Computational design notes: a minibinder against the inhibitor of vertebrate lysozyme

The target was the inhibitor of vertebrate lysozyme, a bacterial protein; its sequence: MGRISSGGMMFKAITTVAALVIATSAMAQDDLTISSLAKGETTKAAFNQMVQGHKLPAWVMKGGTYTPAQTVTLGDETYQVMSACKPHDCGSQRIAVMWSEKSNQMTGLFSTIDEKTSQEKLTWLNVNDALSIDGKTVLFAALTGSLENHPDGFNFK

The binder was an 88-residue minibinder, which started as: GREYVPLILKAKDLKNKDLAKALARVFQDDLGLPPASPVEISESEDELEVVIGYADSREKAEAAKERAEAYLERRGLDDILEVYVGSR

Here is the predicted structure of the unmutated complex.
Amino acid sequence: MGRISSGGMMFKAITTVAALVIATSAMAQDDLTISSLAKGETTKAAFNQMVQGHKLPAWVMKGGTYTPAQTVTLGDETYQVMSACKPHDCGSQRIAVMWSEKSNQMTGLFSTIDEKTSQEKLTWLNVNDALSIDGKTVLFAALTGSLENHPDGFNFK
Amino acid sequence: GREYVPLILKAKDLKNKDLAKALARVFQDDLGLPPASPVEISESEDELEVVIGYADSREKAEAAKERAEAYLERRGLDDILEVYVGSR
């Protein structure tokens, strides 16, 4: 029986279409942490630029004790905000990072507290005067737990 | 000793106290004001005041106040937060 269906049957209905649909949705970033940004293929260059010229302790790259990332909106742009502290010593060393996936902009704040004097030293990472007080306020709120306590309180628009 | 003039940030409702604490710390850095040590916070039943820092004259405190107020107005925060110059 030589009745030829048009090439459209086996040509247009290529069975490989299902494989293309599945691959793209599995790449969601479920575990955003400061250490994952530091190690990620698309984010490690921005992280290295953010910390350039600063000597951060090794626990930052290893991950530390961290909280889930939170989203804030500053103007028309959304940011992922992450915080972590020194394992077993969260009162003495803490870091926050704010990252825009859209622009890959990354800024941070590293804090040390002298336990004898309670004096806090803040080190701003890749923050300039053009970054409004809004971003600095978000970073500090992330360090202190205020952002976690009031997740809707730091969207500045 | 020399006494400095405090610049104070007030939250008119305690639901905004964490915002006020964070902004006060950032204003301290941006305005270049020497801090109080330890951080001076006064909380009443319905408001919180945080000392941003100290200026070395009332004229400098008023200039810093104007800069902080401009930020609050630009962001629409002036109805929930207030900056003022305190007594020496």

All structures and binding outcomes described here were computed by models, not measured, and should not be read as experimental findings.

The first variant carried the mutation D18E in helix 1 of the binder. In the starting design, D18 lay against the target's S146 and H150 and made an H-bond to H150. With glutamate in its place, the design was a better predicted binder, so E18 was kept. The new side chain still touched H150, but its H-bond now went to S146. Glutamate has the same negative charge as aspartate on a slightly longer chain, and that extra reach may have helped.

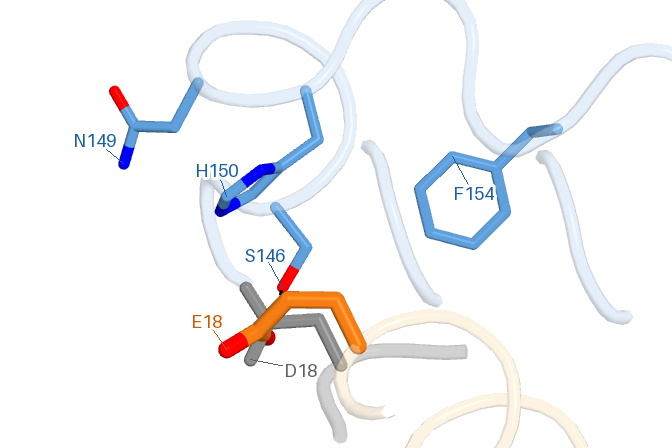
Close-up of D18E, with the old side chain in gray, the new one in orange and target residues S146, N149, H150 and F154 in blue. These views use one predicted model apiece and draw its polar contacts as dashes; the text counts only contacts that most of the models share.

Next came R25A, also in helix 1. R25 rested against the target's L122 and F140. The variant was predicted to bind much more weakly, and R25 stayed. The model no longer settled on a trustworthy placement of the binder, so there were no new contacts to interpret. Alanine has neither the length nor the positive charge of arginine, and losing them probably cost the interface.

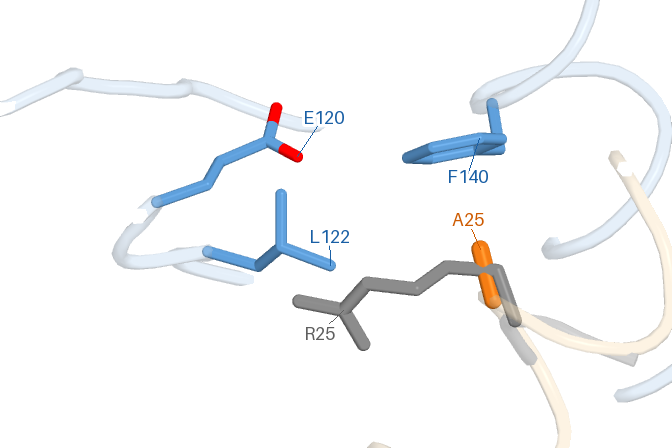
Close-up of R25A, with target residues E120, L122 and F140 in blue.

The mutation Y71E moved to helix 2. Y71 sat against I133 and D134 of the target and formed an H-bond with D134. Computed binding went down sharply, and the best design so far was left unchanged. E71 still touched I133 but had lost D134, and the binder's D30 no longer reached I133. A likely reason is charge: glutamate and D134 are both acidic and should repel each other.

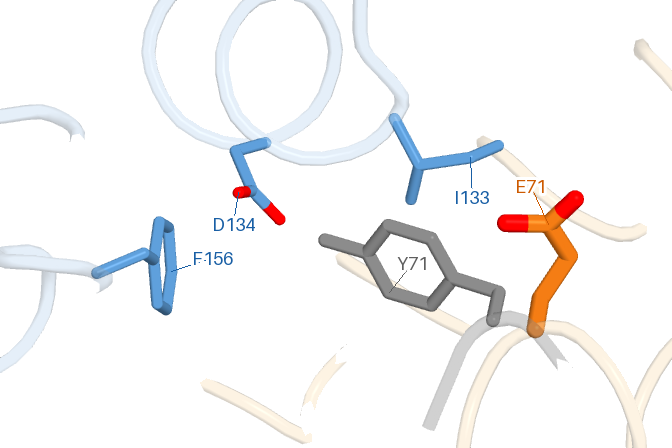
Close-up of Y71E, with target residues I133, D134 and F156 in blue.

R25P returned to the arginine that lay along L122 and F140. The modelled interface deteriorated badly, and the mutation was dropped. P25 kept a contact with F140 only. Elsewhere, the binder's A22 gained contact with A141 and its D29 formed a salt bridge with K136, but these gains did not rescue the prediction. Proline carries no charge and fits poorly inside a helix, either of which could have contributed.

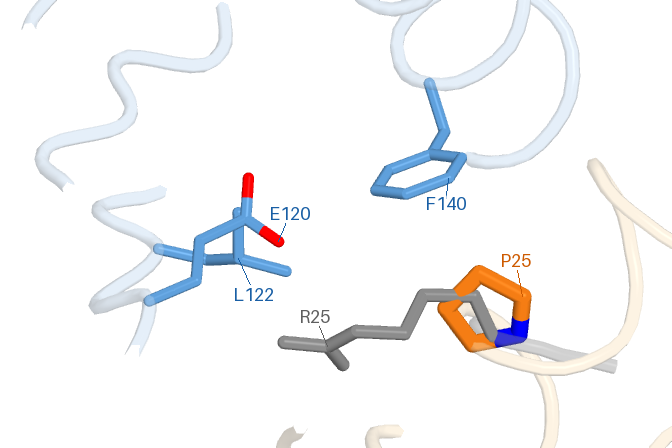
Close-up of R25P, with target residues E120, L122 and F140 in blue.

With R25Q, the same arginine was exchanged for a side chain that is also polar and fairly long, but neutral. This variant too came out far behind in the prediction, and R25 was retained. Again the model gave no placement it could stand behind. Since glutamine keeps the polarity but not the charge, the result suggests that the positive charge matters here.

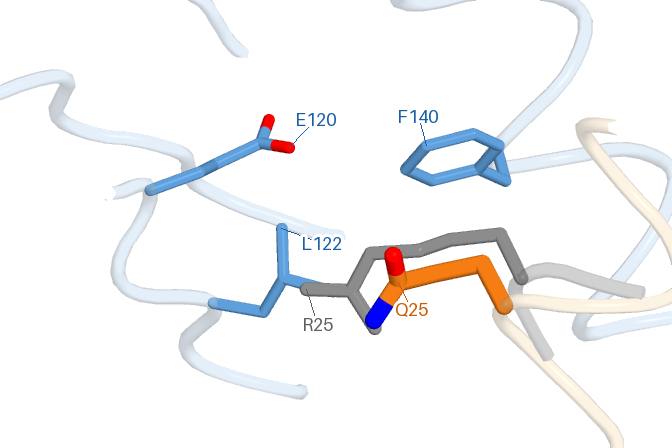
Close-up of R25Q, with target residues E120, L122 and F140 in blue.

The mutation L19I concerned a helix 1 leucine that nestled against two target phenylalanines, F154 and F156. The variant was a poorer predicted binder, so L19 remained. I19 kept F156 and lost F154, while the binder's R75 picked up a contact with F156. Isoleucine is as greasy as leucine but branches closer to the backbone, and that different shape may have suited the two rings less well.

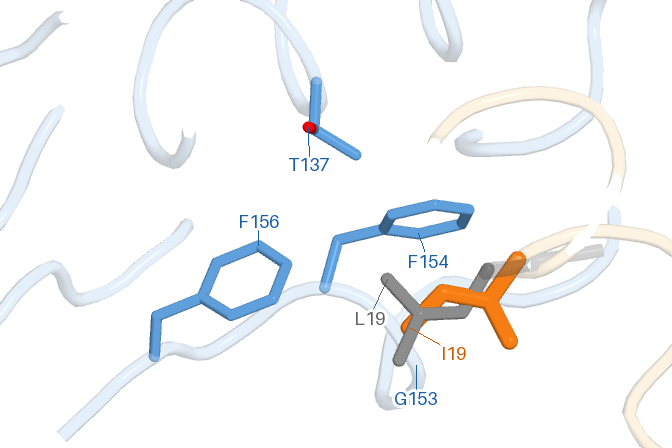
Close-up of L19I, with target residues T137, G153, F154 and F156 in blue.

Y71F kept the aromatic ring of Y71, which touched I133 and D134, but removed the hydroxyl group. It was predicted to bind much more weakly than the best design so far, and Y71 stayed. No reliable placement of the binder emerged. Phenylalanine's side chain cannot form an H-bond to D134 as tyrosine had done, which is the plainest candidate for the loss.

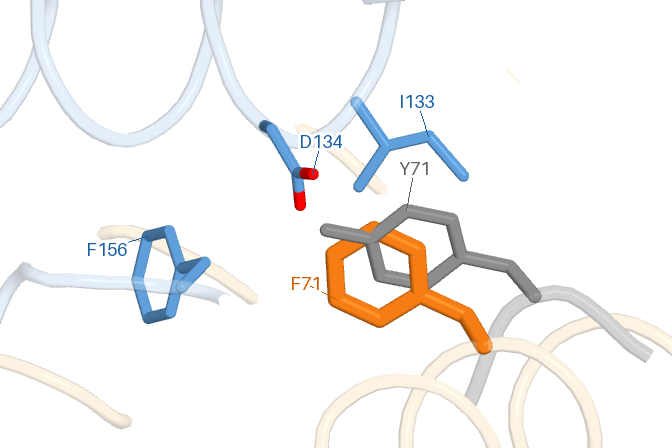
Close-up of Y71F, with target residues I133, D134 and F156 in blue.

V26E put an acid in the middle of helix 1, where V26 had been in contact with I133, K136 and T137 of the target. Computed binding went down by a large margin, and V26 was restored. The model could not place this variant with confidence. An acid near K136 might have looked attractive on charge alone, but glutamate is larger than valine and costly to bury beside a greasy residue such as I133, which may have outweighed it.

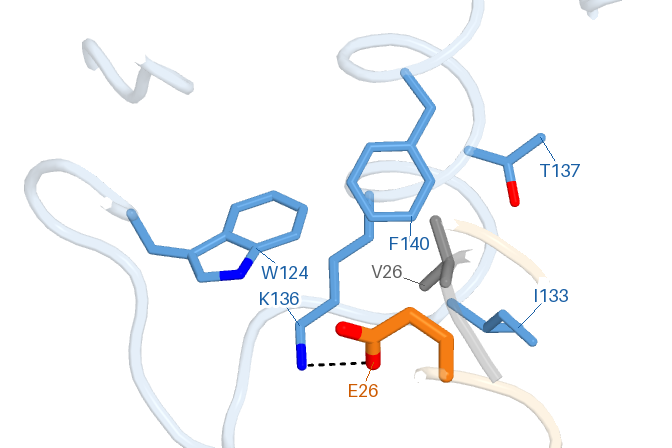
Close-up of V26E, with target residues W124, I133, K136, T137 and F140 in blue.

The mutation A22N changed a small helix 1 residue that made only slight contact with T137, F140, A141 and F154. The modelled interface improved, and N22 joined E18 in the best design so far. N22 lay against F140, A141 and F154 and formed H-bonds with T144 and S146. Asparagine is larger than alanine and polar, so it could offer the target's polar side chains partners that alanine lacks.

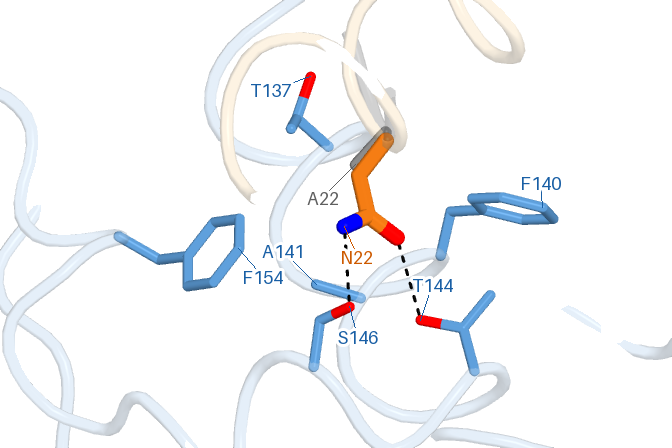
Close-up of A22N, with target residues T137, F140, A141, T144, S146 and F154 in blue.

E18R reversed the charge at position 18, where E18 was bonded to S146 and touched H150. The variant was predicted to bind far more weakly, and E18 was kept. The binder's position on the target could no longer be modelled reliably. Arginine is longer and positively charged, and the switch away from an acid probably did not suit this spot beside H150.

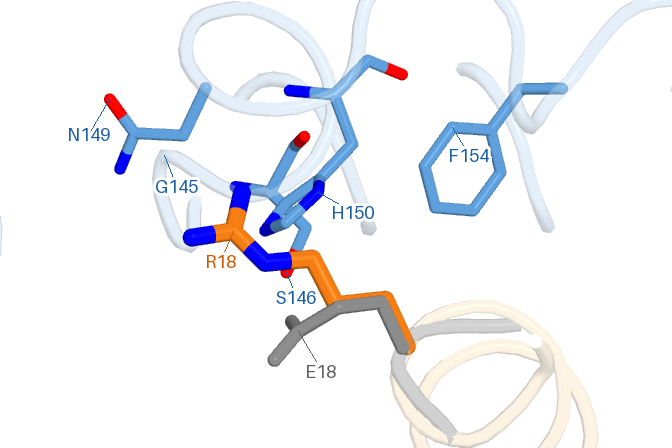
Close-up of E18R, the variant laid onto the earlier design's pose, with target residues G145, S146, N149, H150 and F154 in blue.

V26A trimmed the valine that touched I133, K136 and T137. This smaller side chain came out ahead in the prediction, and A26 was carried forward. It gave up I133 but still met K136 and T137. Around it, the side chain of N22 gained an H-bond to the backbone of A141, and D29 gained contacts with W124 and K136. Less bulk at position 26 may have let the neighboring residues settle closer to the target.

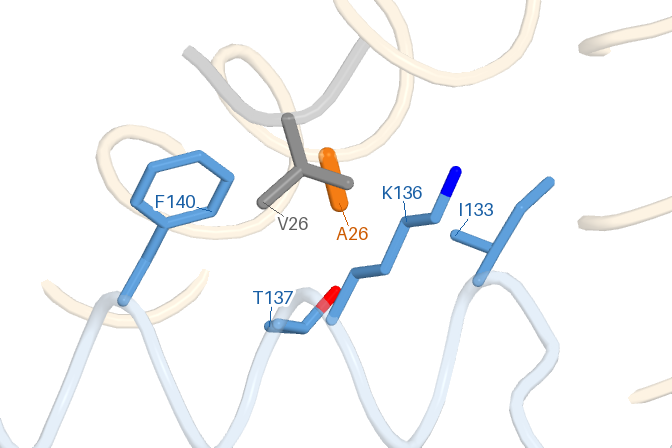
Close-up of V26A, with target residues I133, K136, T137 and F140 in blue.

Y71D offered position 71 the shorter of the two acids, in place of the tyrosine that held I133 and D134. It was a much poorer predicted binder, and Y71 stayed in the best design so far. D71 grazed I133 and lost D134, although R75 of the binder now touched I133. Aspartate has no aromatic ring and shares D134's negative charge, so both contact and compatibility probably suffered.

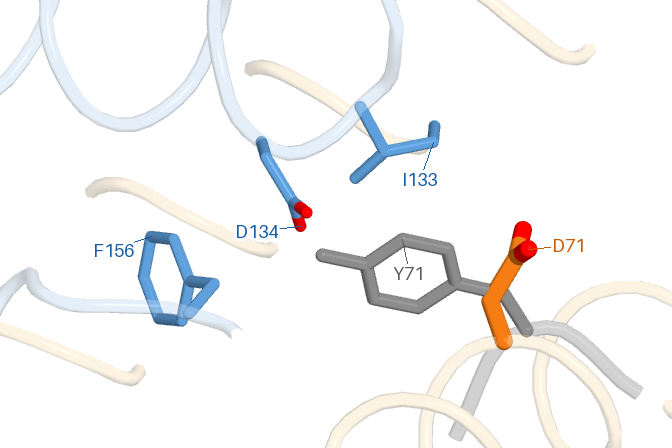
Close-up of Y71D, with target residues I133, D134 and F156 in blue.

Y71L tried a greasy, non-aromatic side chain at the same place. The modelled interface deteriorated greatly, and the mutation was not kept. L71 held on to I133 but not D134; the binder's D30 meanwhile gained an H-bond to S132. Leucine has no polar group with which to replace the lost H-bond to D134, a likely part of the cost.

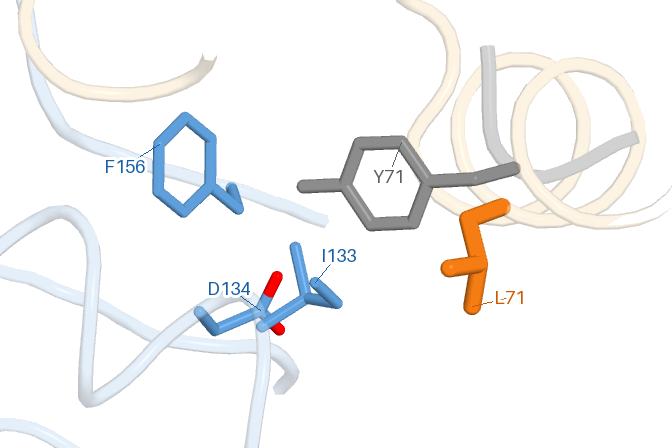
Close-up of Y71L, with target residues I133, D134 and F156 in blue.

L19Y placed a large aromatic ring where L19 had met F154 and F156. Computed binding went down, and L19 was retained. Y19 touched both phenylalanines and T137 as well, and R75 gained F156, while the binder's L77 lost it. The richer contacts at position 19 do not explain the drop; perhaps the bulkier ring disturbed the fit around F156.

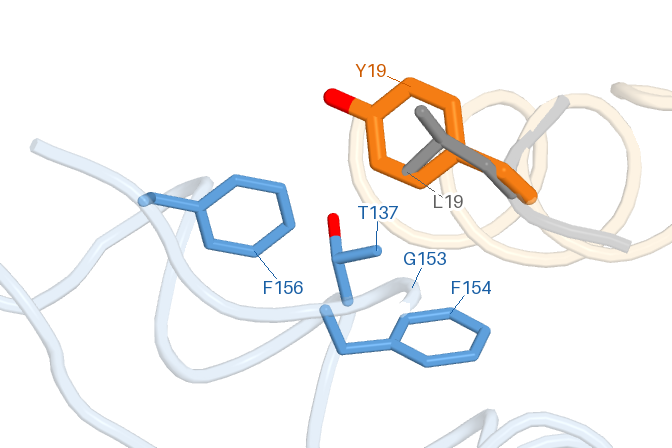
Close-up of L19Y, with target residues T137, G153, F154 and F156 in blue.

L19I was then tested again, now in a binder that also carried N22 and A26. L19 still lay against F154 and F156. The variant was once more a poorer predicted binder, and leucine stayed. This time I19 kept both phenylalanines, so a lost contact cannot be the whole story. The difference in side-chain shape remains a possible reason.

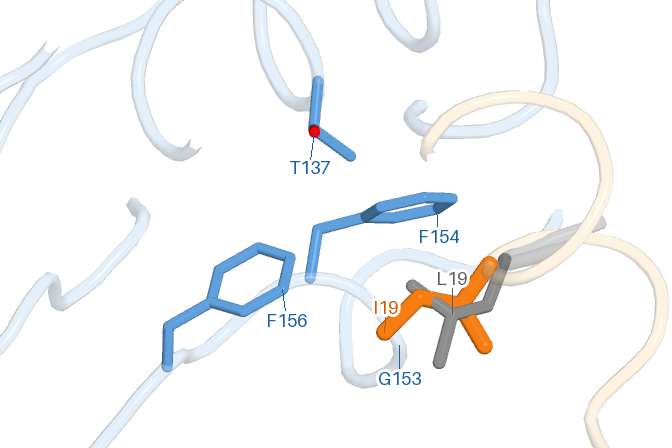
Close-up of L19I in the later design, with target residues T137, G153, F154 and F156 in blue.

L23F enlarged a helix 1 leucine that made only light contact with I133 and T137. The variant was predicted to bind much more weakly, and L23 was kept. F23 actually touched more of the target, meeting I133, T137 and F156, and Y71 gained an H-bond to the backbone of D134. These contacts do not account for the result; the ring may simply have been too bulky for the space.

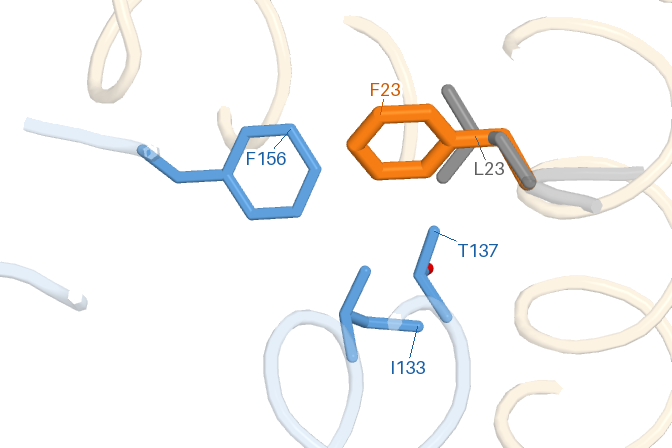
Close-up of L23F, with target residues I133, T137 and F156 in blue.

Y71W swapped one aromatic residue for a larger one at the position that touched I133 and D134 and was bonded to D134. Computed binding went up, and W71 entered the best design so far. It kept both contacts and the H-bond and added F156, although N22 lost its contact with F154. Tryptophan combines a broad ring system with a polar NH group, which suits a site offering both greasy and acidic neighbors.

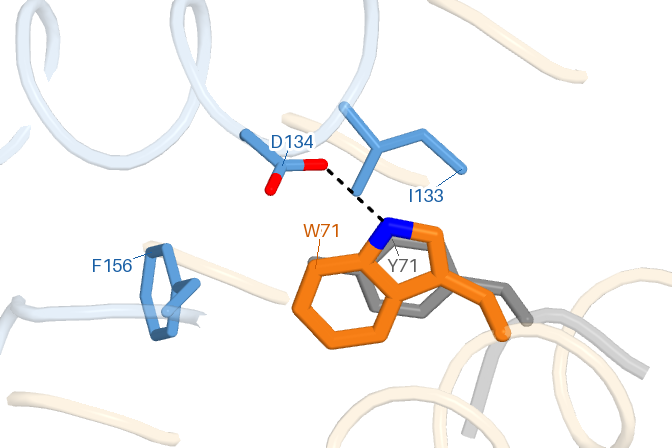
Close-up of Y71W, with target residues I133, D134 and F156 in blue.

D30E lengthened a helix 1 acid that touched I133 and formed a salt bridge with K136. The prediction was essentially level with the best design so far, and D30 was left in place. E30 kept both interactions and added contact with S132. Both residues carry the same negative charge, which may be why the swap mattered so little.

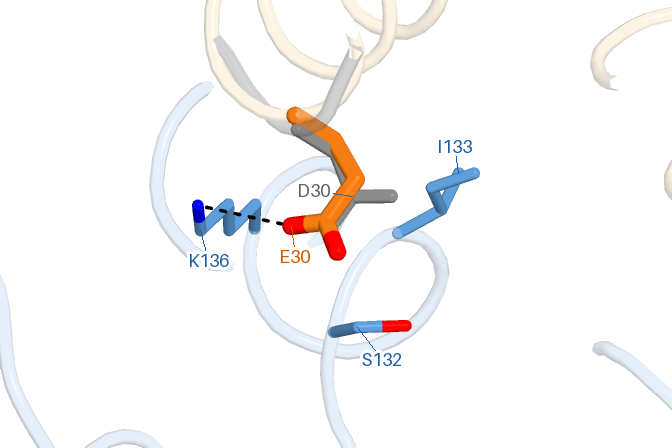
Close-up of D30E, with target residues S132, I133 and K136 in blue.

The overall best was therefore the design carrying D18E, A22N, V26A and Y71W, which was predicted to bind far better than the starting design. Its sequence: GREYVPLILKAKDLKNKELAKNLARAFQDDLGLPPASPVEISESEDELEVVIGYADSREKAEAAKERAEAWLERRGLDDILEVYVGSR

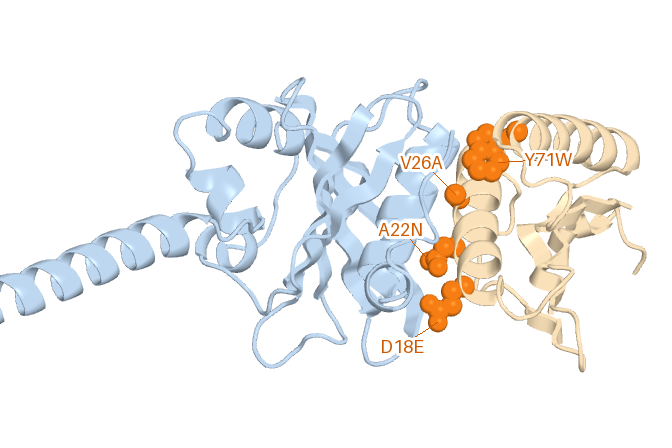
The whole final complex, with the target in pale blue, the binder in pale orange and the side chains that differ from the start as orange spheres.

Taken together, the predictions favor a binder that presents helix 1 to this target with support from helix 2. Position 18 favored an acid, glutamate over aspartate, and not arginine. Position 19 favored leucine against F154 and F156; isoleucine and tyrosine both fell behind. Position 22 gained from asparagine, which can bond with T144 and S146. Position 23 favored leucine over the bulkier phenylalanine.

Position 25 called for arginine, since alanine, proline and glutamine all failed badly in the prediction; in the final model it reached F140 and formed a salt bridge with E120. Position 26 favored a small, uncharged side chain, with alanine ahead of valine and glutamate far behind. Position 30 accepted either acid opposite K136. Position 71 favored an aromatic ring that can also form an H-bond to D134: tryptophan did best, then tyrosine, while phenylalanine, leucine and both acids fell far short. D29 and R75 also formed salt bridges in the final model, with K136 and D134, but neither was mutated, so their importance is untested.

The main things to avoid, on these predictions, are losing the charge at position 25, placing an acid beside D134 at position 71, and adding bulk at positions 19 or 23 merely to gain contacts.